# A Minibinder Against an AlwI Family Restriction Endonuclease, Substitution by Substitution

The target is an AlwI family type II restriction endonuclease from a Gammaproteobacteria bacterium.

Target sequence: MKPWSITTTIRNPYRLRDLLAVLKTMEGRVWNKFTQIELQVKLIQNRLYGYRNRQFYNGLSPSHVELIENDTEPLTLEEARNIFHAKNYEDHPMRGRQSVNPLKKFGFAIAERDRKIEVTELGTCFLREPVDLQDIFLRVFLKWQIPNPENNVTSARKFTTLNHLLGHFILLTA

Starting design, a minibinder: SMIEIIFTLLMIVMDSDGDFEKAVKRLLKFLKKAKKKIPDPKERRLIEDFIKQLEELLEEMNQ

Modelled complex:
């Protein structure tokens, strides 16, 4: 299962902060198949991926599952690496690309093919303690509406009404 | 919490790939379920008002 699946259930933004914190440790490295794998290995090490996930446990040995489940002991990077490569994936780097995708969509990170990994200014604010999540998510919303070269924002007038309603809701919860 | 709701709303919109009707329908489905899990009546009212606004918007689209 992807780290971020779109469902009708309430999601936890602090898990996304933890994910960004791990990516931050790789800032400045080039985004390629090696760093994509390394990101996912680090997520397993930090129990941010695969932990208490029955689908992830499929195909793992009982000893690997025990290493993950025994959360009183830290996982070493090598243990996490061995667990990740024990998974019978066709495309191990793709797991890292999927994990980083929400960070890119929210505007917290830049991770583009053969370019340096970068945490954005907004991403830095998202990691700050204490964090003002209302302000962060309002800023995420406002940036989402700005047209970009990838055309992720529609020009339809009916999206204007939706954006107004959503923005109003966000502000009312402040 | 309302913060978690806002976060999830943003995820839904971003995953709808600019498909307006898909986005509105998914937001409605989520909000109707999330409302049931919110104990504070003022917060539930905010969600109910938003649901009503989205339902009106969806109805307008189908005319």
């Amino acid at each position: 299962m992807k780290p971020w699946s779109i469902t009708t259930t309430i999601r936890n933004p602090y898990r996304l902060r933890d994910l960004l914190a791990v990516l931050k440790t790789m800032e400045g490295r080039v985004w390629n198949k090696f760093t994509q794998i390394e990101l996912q290995v680090k997520l397993i090490q930090n129990r941010l991926y695969g932990y208490r996930n029955r689908q992830f446990y499929n195909g793992l040995s009982p000893s690997h599952v025990e290493l993950i489940e025994n959360d009183t002991e830290p996982l070493t990077l090598e243990e996490a690496r061995n667990i990740f490569h024990a998974k019978n994936y066709e495309d191990h780097p793709m797991r890292g690309r999927q994990s980083v995708n929400p960070l890119k969509k929210f505007g917290f990170a830049i991770a583009e093919r053969d370019r340096k990994i970068e945490v954005t200014e907004l991403g830095t604010c998202f990691l700050r303690e204490p964090v003002d999540l209302q302000d962060i998510f309002l800023r995420v919303f406002l940036k989402w509406q700005i047209p970009n070269p990838e055309n992720n924002v529609t020009s339809a007038r009916k999206f204007t009404t939706l954006n107004h309603l959503l923005g109003h809701f966000i502000l009312l919860t402040a | 919490s309302m913060i978690e709701i806002i976060f999830t709303l943003l995820m839904i919109v971003m995953d709808s790939d600019g498909d307006f009707e898909k986005a509105v329908k998914r937001l409605l489905k989520f909000l109707k379920k999330a409302k049931k899990k919110i104990p504070d009546p003022k917060e539930r009212r905010l969600i109910e008002d938003f649901i009503k606004q989205l339902e009106e918007l969806l109805e307008e689209m189908n005319q």

Every structure and every verdict on binding below comes from computation; nothing here was measured at the bench.

## The first loop and the far end of helix 3

Trial 1 combines D19E + L57T in the starting design. The binder's Asp19, in the loop after helix 1, only grazes the target's Phe159. Its Leu57, near the end of helix 3, lies against the target's Thr161 and Leu162. Together the substitutions are predicted to be neutral, and the starting design remains the best design so far. Glu19 keeps the same light touch on Phe159, as might be expected when one acid replaces another. Thr57 makes only slight contact with Thr161 and Leu165, while the binder's Lys33 picks up a contact with the target's Thr8. That new contact may offset the weaker one at position 57, but the trial cannot show it.

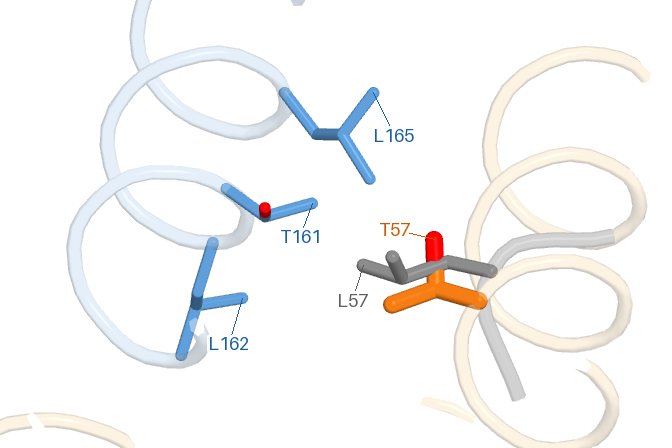
D19E + L57T, seen at L57T with the target's Thr161, Leu162 and Leu165; the old side chain is gray, the new one orange and the target's residues blue. Here and below, any dashes link polar atoms that lie close in one sampled model; the text goes by what most predictions agree on, which may be fewer bonds.

Trial 2 returns to the loop with D19N alone. As before, Asp19 does little more than brush the target's Phe159. The substitution is predicted to be beneficial, and D19N is carried forward. Asn19 touches Phe159 just as lightly as Asp19 did, so the contacts do not explain the gain. Asn is close to Asp in size but has no negative charge, which makes charge the likeliest source of the difference.

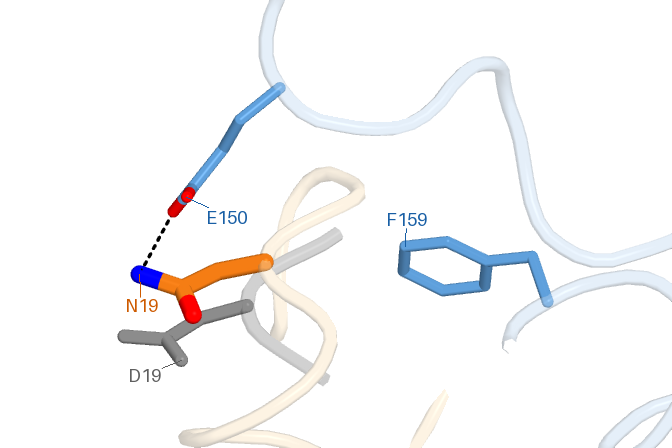
D19N, with the target's Glu150 and Phe159.

## The start of helix 1

Trial 3 brings E4R + I5R + I6L + L27V to the best design so far. On helix 1, the binder's Glu4 lightly touches the target's Arg11, Asn12 and Pro13, Ile5 rests on Phe169, and Ile6 sits against Phe137 and Ile170. On helix 2, Leu27 skims Leu162. The combination is computed to be strongly unfavorable and is set aside. The prediction no longer settles on a reliable placement for the binder, so there are no new contacts to read. One plausible cause is the added positive charge, since Arg5 replaces a greasy side chain that met an aromatic ring and Arg4 arrives near the target's own Arg11. The trial cannot separate these from the other changes.

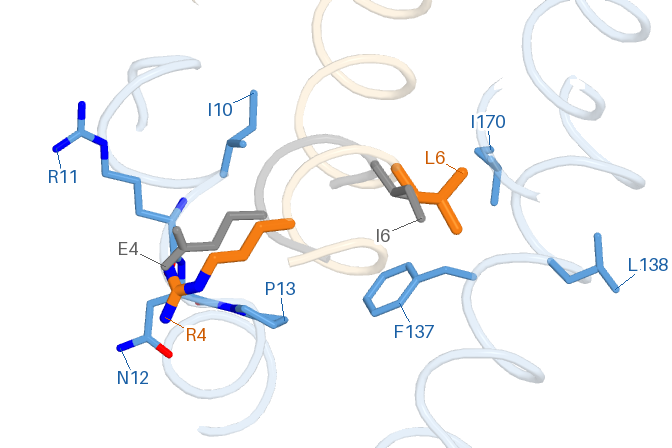
E4R and I6L, with the target's Ile10, Arg11, Asn12, Pro13, Phe137, Leu138 and Ile170.

Trial 4 is the single substitution I3A. The binder's Ile3, in the first turn of helix 1, lies against the target's Leu133, Gln134 and Phe137. Shortening it is predicted to be neutral, and the best design so far stays as it was. Ala3 keeps only Leu133. Meanwhile the binder's Glu4 gains a firmer contact with Pro13, and Ile6 gains one with Gln134. These neighbors may make up for what the smaller side chain gives away.

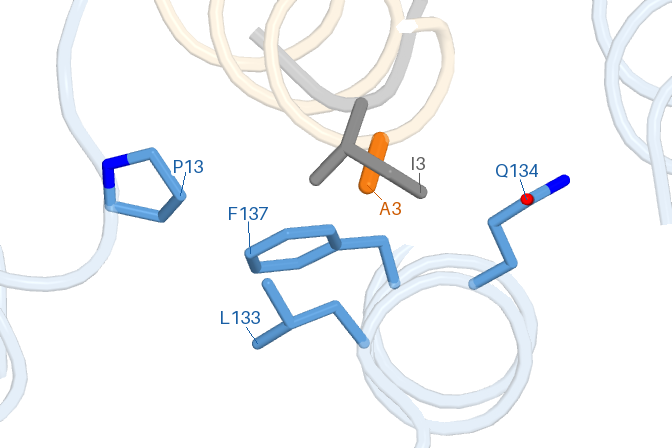
I3A, with the target's Pro13, Leu133, Gln134 and Phe137.

## The middle of helix 1 and the facing side of helix 3

Trial 5 tests M11F + V13S + M14I + F50Q. Met11 contacts the target's Trp4 and Phe106, and Val13 nestles among Trp144, Ile146 and Leu166. Met14 lies against Lys105, Phe106 and Trp144, and its backbone also hydrogen-bonds to Lys105. From helix 3, Phe50 covers Leu165, Leu166 and Phe169. Predicted affinity is much lower, and none of the substitutions is kept. The model finds no dependable pose. Ser13 and Gln50 both put polar groups where greasy side chains had met largely greasy surroundings, which probably costs binding in the model, though no single change can be blamed.

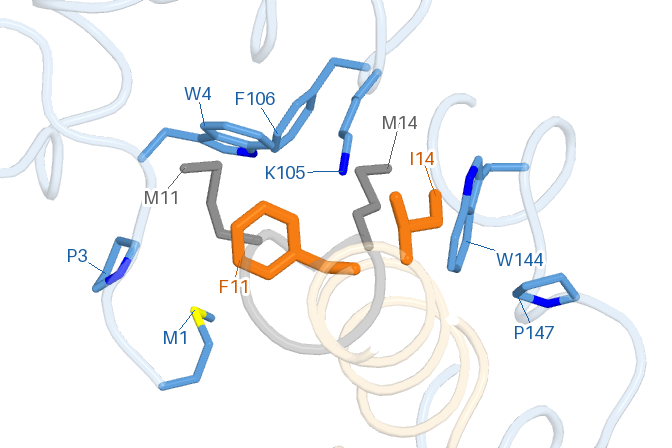
M11F and M14I, with the variant laid onto the earlier design's pose, and the target's Met1, Pro3, Trp4, Lys105, Phe106, Trp144 and Pro147.

Trial 6 joins E4Q + R26I + F50Y + Q53R. Glu4 has its light contacts with the target's Arg11, Asn12 and Pro13, while Arg26 on helix 2 has no lasting contact. Phe50 again covers Leu165, Leu166 and Phe169, and Gln53, one turn further along helix 3, leans on Leu165. The set is predicted to be highly deleterious, so the best design so far is unchanged. Once more the binder's position cannot be modelled with confidence. Arg53 would bring a full charge to the greasy Leu165, a likely problem but not one this mixture can isolate.

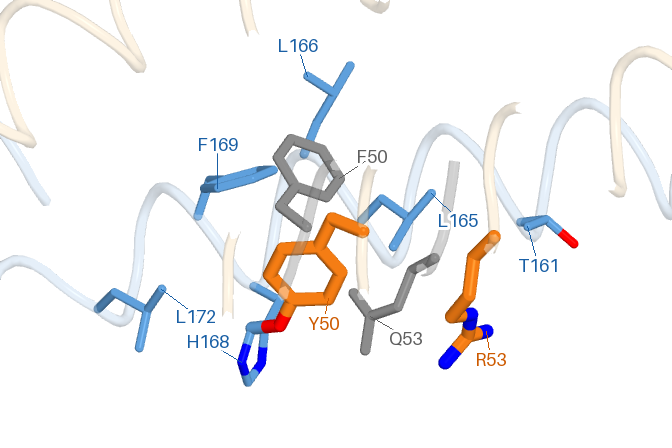
F50Y and Q53R, with the target's Thr161, Leu165, Leu166, His168, Phe169 and Leu172.

Trial 7 pairs L10I + L57Y. The binder's Leu10, in the middle of helix 1, sits among the target's Phe106, Phe137 and Phe141, and Leu57 meets Thr161 and Leu162. The pair is computed to be far less favorable than the best design so far, which stands. This time there is a pose to inspect. Ile10 still reaches the same aromatic residues, and Tyr57 forms a hydrogen bond to Thr161 while resting on Thr161 and Leu165. Leu27 now meets Leu162, and Leu46 meets Thr173. Elsewhere, Val13 loses Ile146 and the backbone of Met14 loses its hydrogen bond to Lys105. Those losses may contribute, but they hardly account for so large a drop.

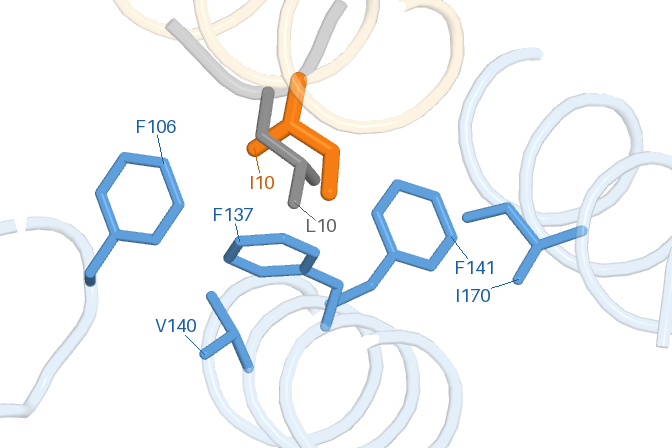
L10I, with the target's Phe106, Phe137, Val140, Phe141 and Ile170.

Trial 8 introduces F7L + M11I + L46Q + L57M. Phe7 fills a broad site on the target formed by Arg11, Asn12, Pro13, Leu16, Phe106 and Phe137. Met11 touches Trp4 and Phe106, Leu46 on helix 3 meets Leu172, and Leu57 meets Thr161 and Leu162. Predicted affinity falls sharply, and the substitutions are dropped. With no trustworthy pose, the new side chains cannot be placed. Leu7 is smaller than Phe and lacks its aromatic ring, so it may fill that broad site poorly; Gln46, polar against a leucine, is another candidate.

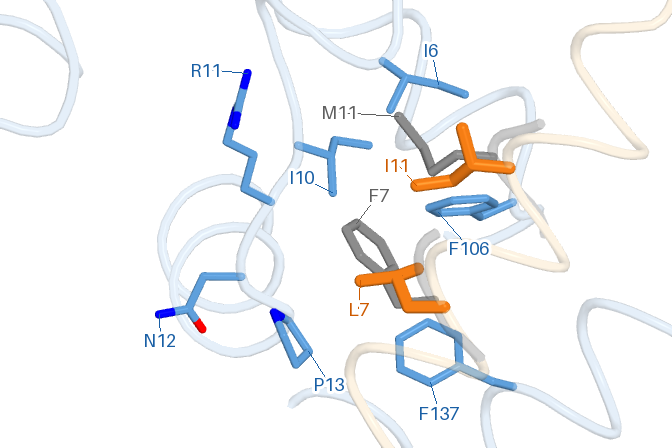
F7L and M11I, with the target's Ile6, Ile10, Arg11, Asn12, Pro13, Phe106 and Phe137.

Trial 9 makes gentler-looking changes, E4D + F7Y + I12F + R26K. Glu4 skims the target's Arg11, Asn12 and Pro13, and Phe7 occupies the same broad site as before. Neither Ile12 nor Arg26 holds a steady contact. Even so, the combination is predicted to be strongly deleterious, and the best design so far remains in place. Asp4 now reaches only Pro13, and lightly. Tyr7 retains every contact of Phe7, while Phe12 and Lys26 find none. Met11 loses Trp4, and Val13 loses Ile146. The added hydroxyl of Tyr7 may sit badly in a largely greasy site, but the contacts do not explain the size of the fall.

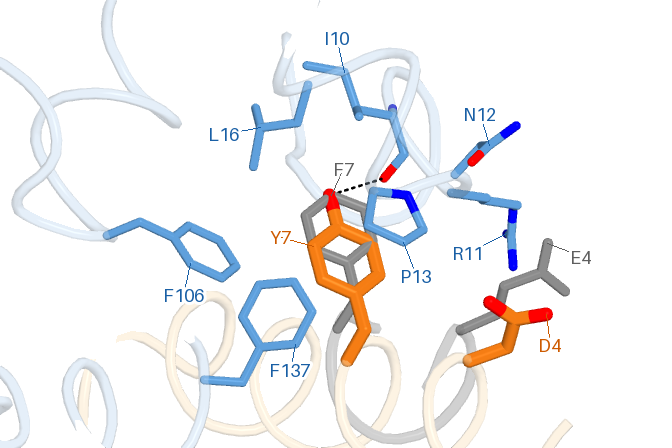
E4D and F7Y, with the target's Ile10, Arg11, Asn12, Pro13, Leu16, Phe106 and Phe137.

Trial 10 applies L10I + D15E + L46I + I47V. Leu10 meets the target's Phe106, Phe137 and Phe141, and Asp15, near the end of helix 1, just reaches Trp4 and Lys105. On helix 3, Leu46 touches Leu172 and Ile47 touches Phe169. The result is computed to be much worse, and nothing is carried forward. Ile10 no longer contacts Phe141. Glu15 rests on Ile6, and its backbone hydrogen-bonds to Lys2. Ile46 meets both Phe169 and Leu172, and Val47 keeps Phe169. As in trial 7, which also carries L10I, the backbone bond from Met14 to Lys105 disappears. The branched Ile10 may therefore disturb this stretch of helix 1, though neither trial isolates it.

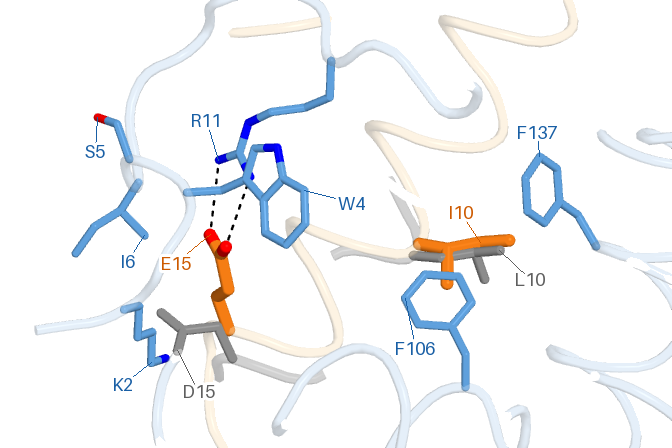
L10I and D15E, with the target's Lys2, Trp4, Ser5, Ile6, Arg11, Phe106 and Phe137.

## Helix 3's end, then helix 1's beginning

Trial 11 tests L57F by itself. Leu57 lies against the target's Thr161 and Leu162. The substitution is predicted to be deleterious, and Leu57 is retained. Phe57 keeps both contacts and adds Lys158, so the contact pattern does not explain the loss. A larger ring may simply fit less comfortably here.

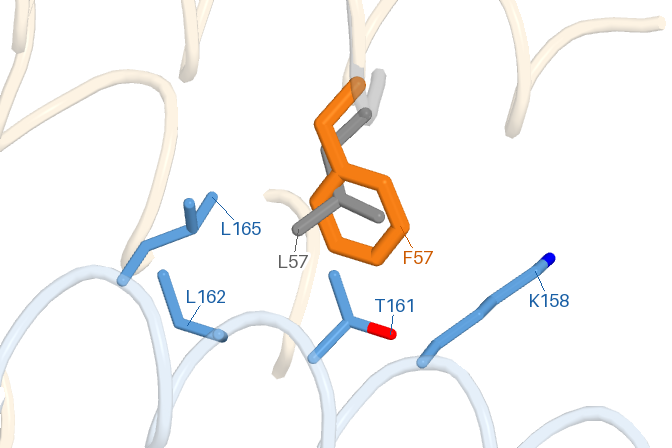
L57F, with the target's Lys158, Thr161, Leu162 and Leu165.

Trial 12 joins E4F + I6V. Glu4 has only light contact with the target's Arg11, Asn12 and Pro13, whereas Ile6 sits firmly against Phe137 and Ile170. Predicted affinity is higher, and both substitutions enter the best design so far. Phe4 now lies against Ile10, Asn12, Pro13 and Tyr14, and Val6 keeps its former partners while adding Thr173. An aromatic side chain probably suits Pro13 and Tyr14 better than a charged one does, but the gain belongs to the pair.

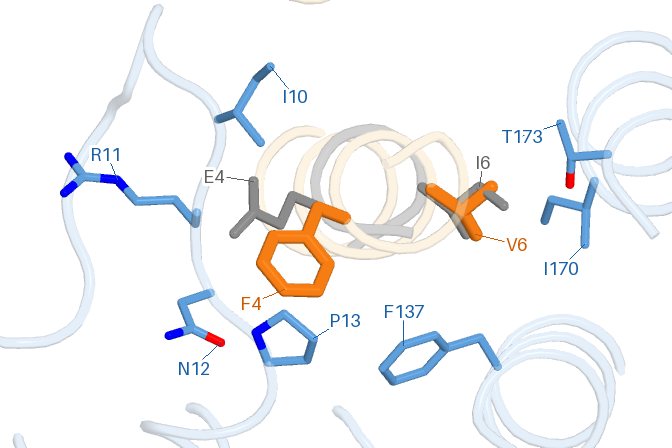
E4F and I6V, with the target's Ile10, Arg11, Asn12, Pro13, Phe137, Ile170 and Thr173.

## Across the helices

Trial 13 adds M11S + I12W + R26Y + F50V to this updated design. Met11 now meets the target's Trp4, Arg11 and Phe106, Ile12 brushes Thr7, and Arg26 rests on Ile6. Phe50 still covers Leu165, Leu166 and Phe169. The group is predicted to be severely deleterious and is not kept. No credible pose emerges. Ser11 and Val50 are both smaller than the residues they replace and would fill less of the greasy surface, a likely but unproven cause.

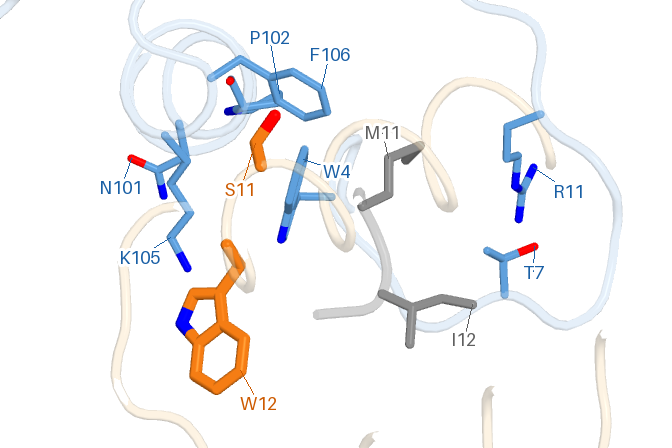
M11S and I12W, with the variant laid onto the earlier design's pose, and the target's Thr7, Trp4, Arg11, Asn101, Pro102, Lys105 and Phe106.

Trial 14 combines I12Y + Q53M + L54I + L57M. Ile12 brushes the target's Thr7, Gln53 leans on Leu165, Leu54 lightly touches Leu162 and Leu165, and Leu57 meets Thr161 and Leu162. The outcome is computed to be highly unfavorable, leaving the best design so far untouched. The complex again lacks a reliable pose. Most of these changes swap one greasy side chain for another or add greasy character, so the earlier contacts offer no clear explanation.

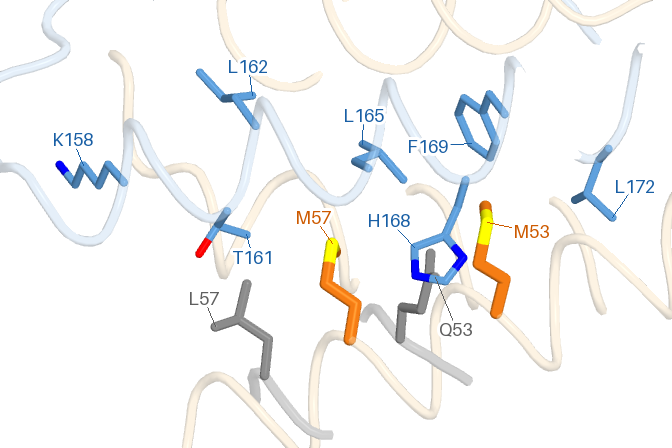
Q53M and L57M, with the target's Lys158, Thr161, Leu162, Leu165, His168, Phe169 and Leu172.

Trial 15 brings together I3A + T8R + F20L + E60D. Ile3 meets the target's Leu133, Gln134 and Phe137. Thr8 rests on Arg11, and its side chain hydrogen-bonds to that residue's backbone. Phe20, at the start of helix 2, covers Lys158, Phe159 and Leu162, while Glu60 has no steady contact. The combination is predicted to be beneficial, and all of it is carried forward. Ala3 keeps Leu133 and Gln134, and Leu20 keeps all of Phe20's partners. Arg8 still lies against Arg11, but with like charges close together and the hydrogen bond gone. Val6 loses Thr173. Asp60 lightly touches Lys158, an attraction of opposite charges that may help a little. Overall, the contacts do not account for the improvement.

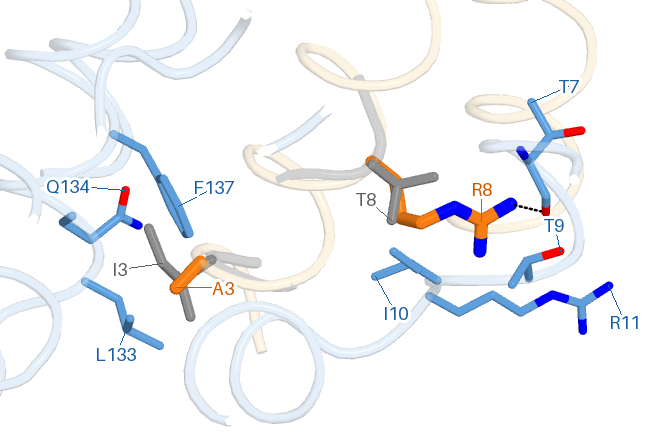
I3A and T8R, with the target's Thr7, Thr9, Ile10, Arg11, Leu133, Gln134 and Phe137.

## The second loop, and a return to the helices

Trial 16 is P39K, in the loop between helices 2 and 3. Pro39 has no steady contact with the target. The substitution is predicted to be neutral, and Pro39 stays. Lys39 finds no partner either, although Met11 gains a contact with Thr7. A position this detached from the target would be expected to matter little.

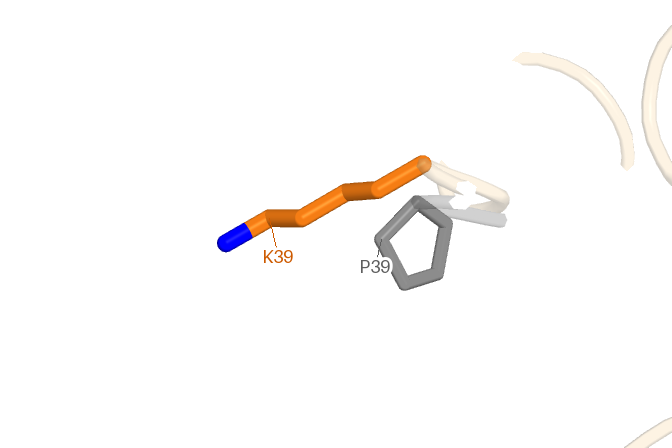
P39K, with no target residue close enough to be drawn.

Trial 17 tries R8I + V13E + L20I + Q53T. Arg8 lies against the target's Arg11 despite their like charges, and Val13 meets Trp144 and Ile146. Leu20 covers Lys158, Phe159 and Leu162, and Gln53 leans on Leu165. Predicted affinity is drastically lower, and the design is left as it was. The binder cannot be placed with confidence. Glu13 would set a negative charge against a greasy patch, which is a likely contributor among several changes.

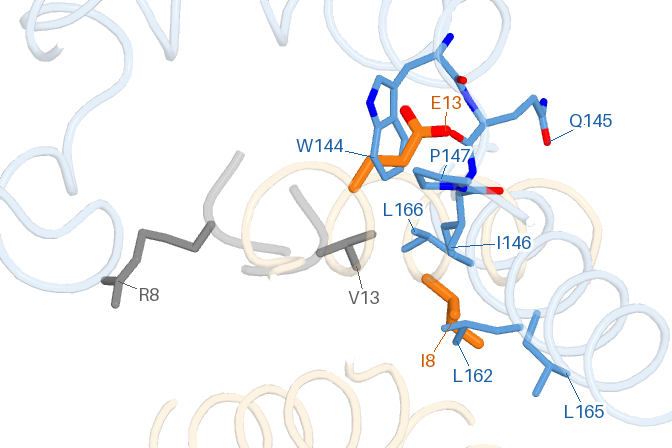
R8I and V13E, with the variant laid onto the earlier design's pose, and the target's Trp144, Gln145, Ile146, Pro147, Leu162, Leu165 and Leu166.

Trial 18 pairs L27V + L57F. Leu27 barely reaches the target's Leu162, and Leu57 meets Thr161 and Leu162. The pair is computed to be unfavorable, and neither substitution is adopted. Val27 loses its slight contact. Phe57 again adds Lys158 to Thr161 and Leu162, and Leu10 gains Trp144. Since L57F alone was also predicted to be deleterious, the larger ring is a reasonable suspect here too.

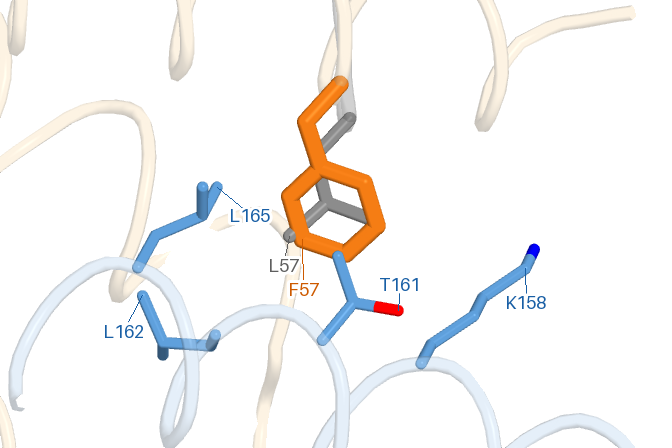
L57F, with the target's Lys158, Thr161, Leu162 and Leu165.

## The final design

The overall best is the design from trial 15. It carries I3A + E4F + I6V + T8R + D19N + F20L + E60D, and its predicted affinity is far higher than that of the starting design.

Final design: SMAFIVFRLLMIVMDSDGNLEKAVKRLLKFLKKAKKKIPDPKERRLIEDFIKQLEELLEDMNQ

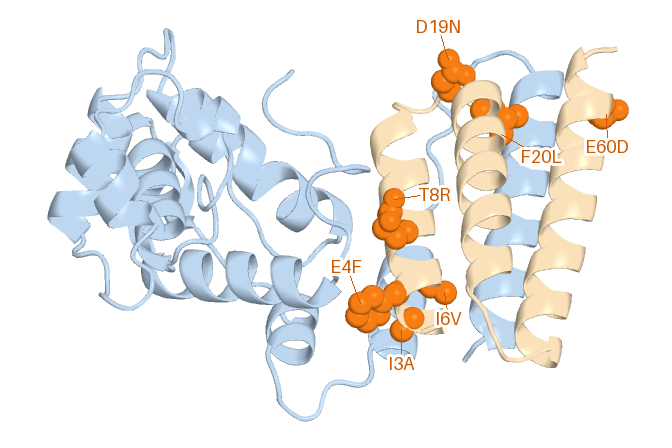
The whole final complex, with the target pale blue, the binder pale orange and the side chains that differ from the start shown as orange spheres.

## What this target wants from a binder

The predictions favor a greasy helix 1 laid against the target's own greasy helices. Phe7 and Leu10 are its center, among residues such as Phe106 and Phe137. Leu and Tyr at position 7, and Ile at position 10, appear only in strongly deleterious combinations, so keeping Phe and Leu is the cautious choice. Met11 and Val13 deserve the same care: every replacement tried at either position falls in such a combination, including polar Ser at both and charged Glu at 13.

At position 4, the predictions favor an aromatic side chain beside Pro13 and Tyr14, with the doubt that E4F was tested only alongside I6V. Position 3 tolerates a small side chain, as I3A alone is neutral.

On helix 3, Phe50 covers Leu165, Leu166 and Phe169, and Gln, Tyr and Val there all belong to failed predictions with several changes. Leu57 is better supported: Phe is predicted to be deleterious even alone. Thr there came out neutral alongside D19E, so the position may accept a smaller side chain more readily than a larger one.

At the edges, removing the negative charge at position 19 is favored on its own, while position 39 appears free to vary. Leu at position 20 and Arg at position 8 are acceptable within a beneficial set, but neither has been shown to help by itself. Above all, the predictions advise against placing charged or polar groups on the greasy core, and against assuming that a similar side chain, or one with more contacts, will bind better.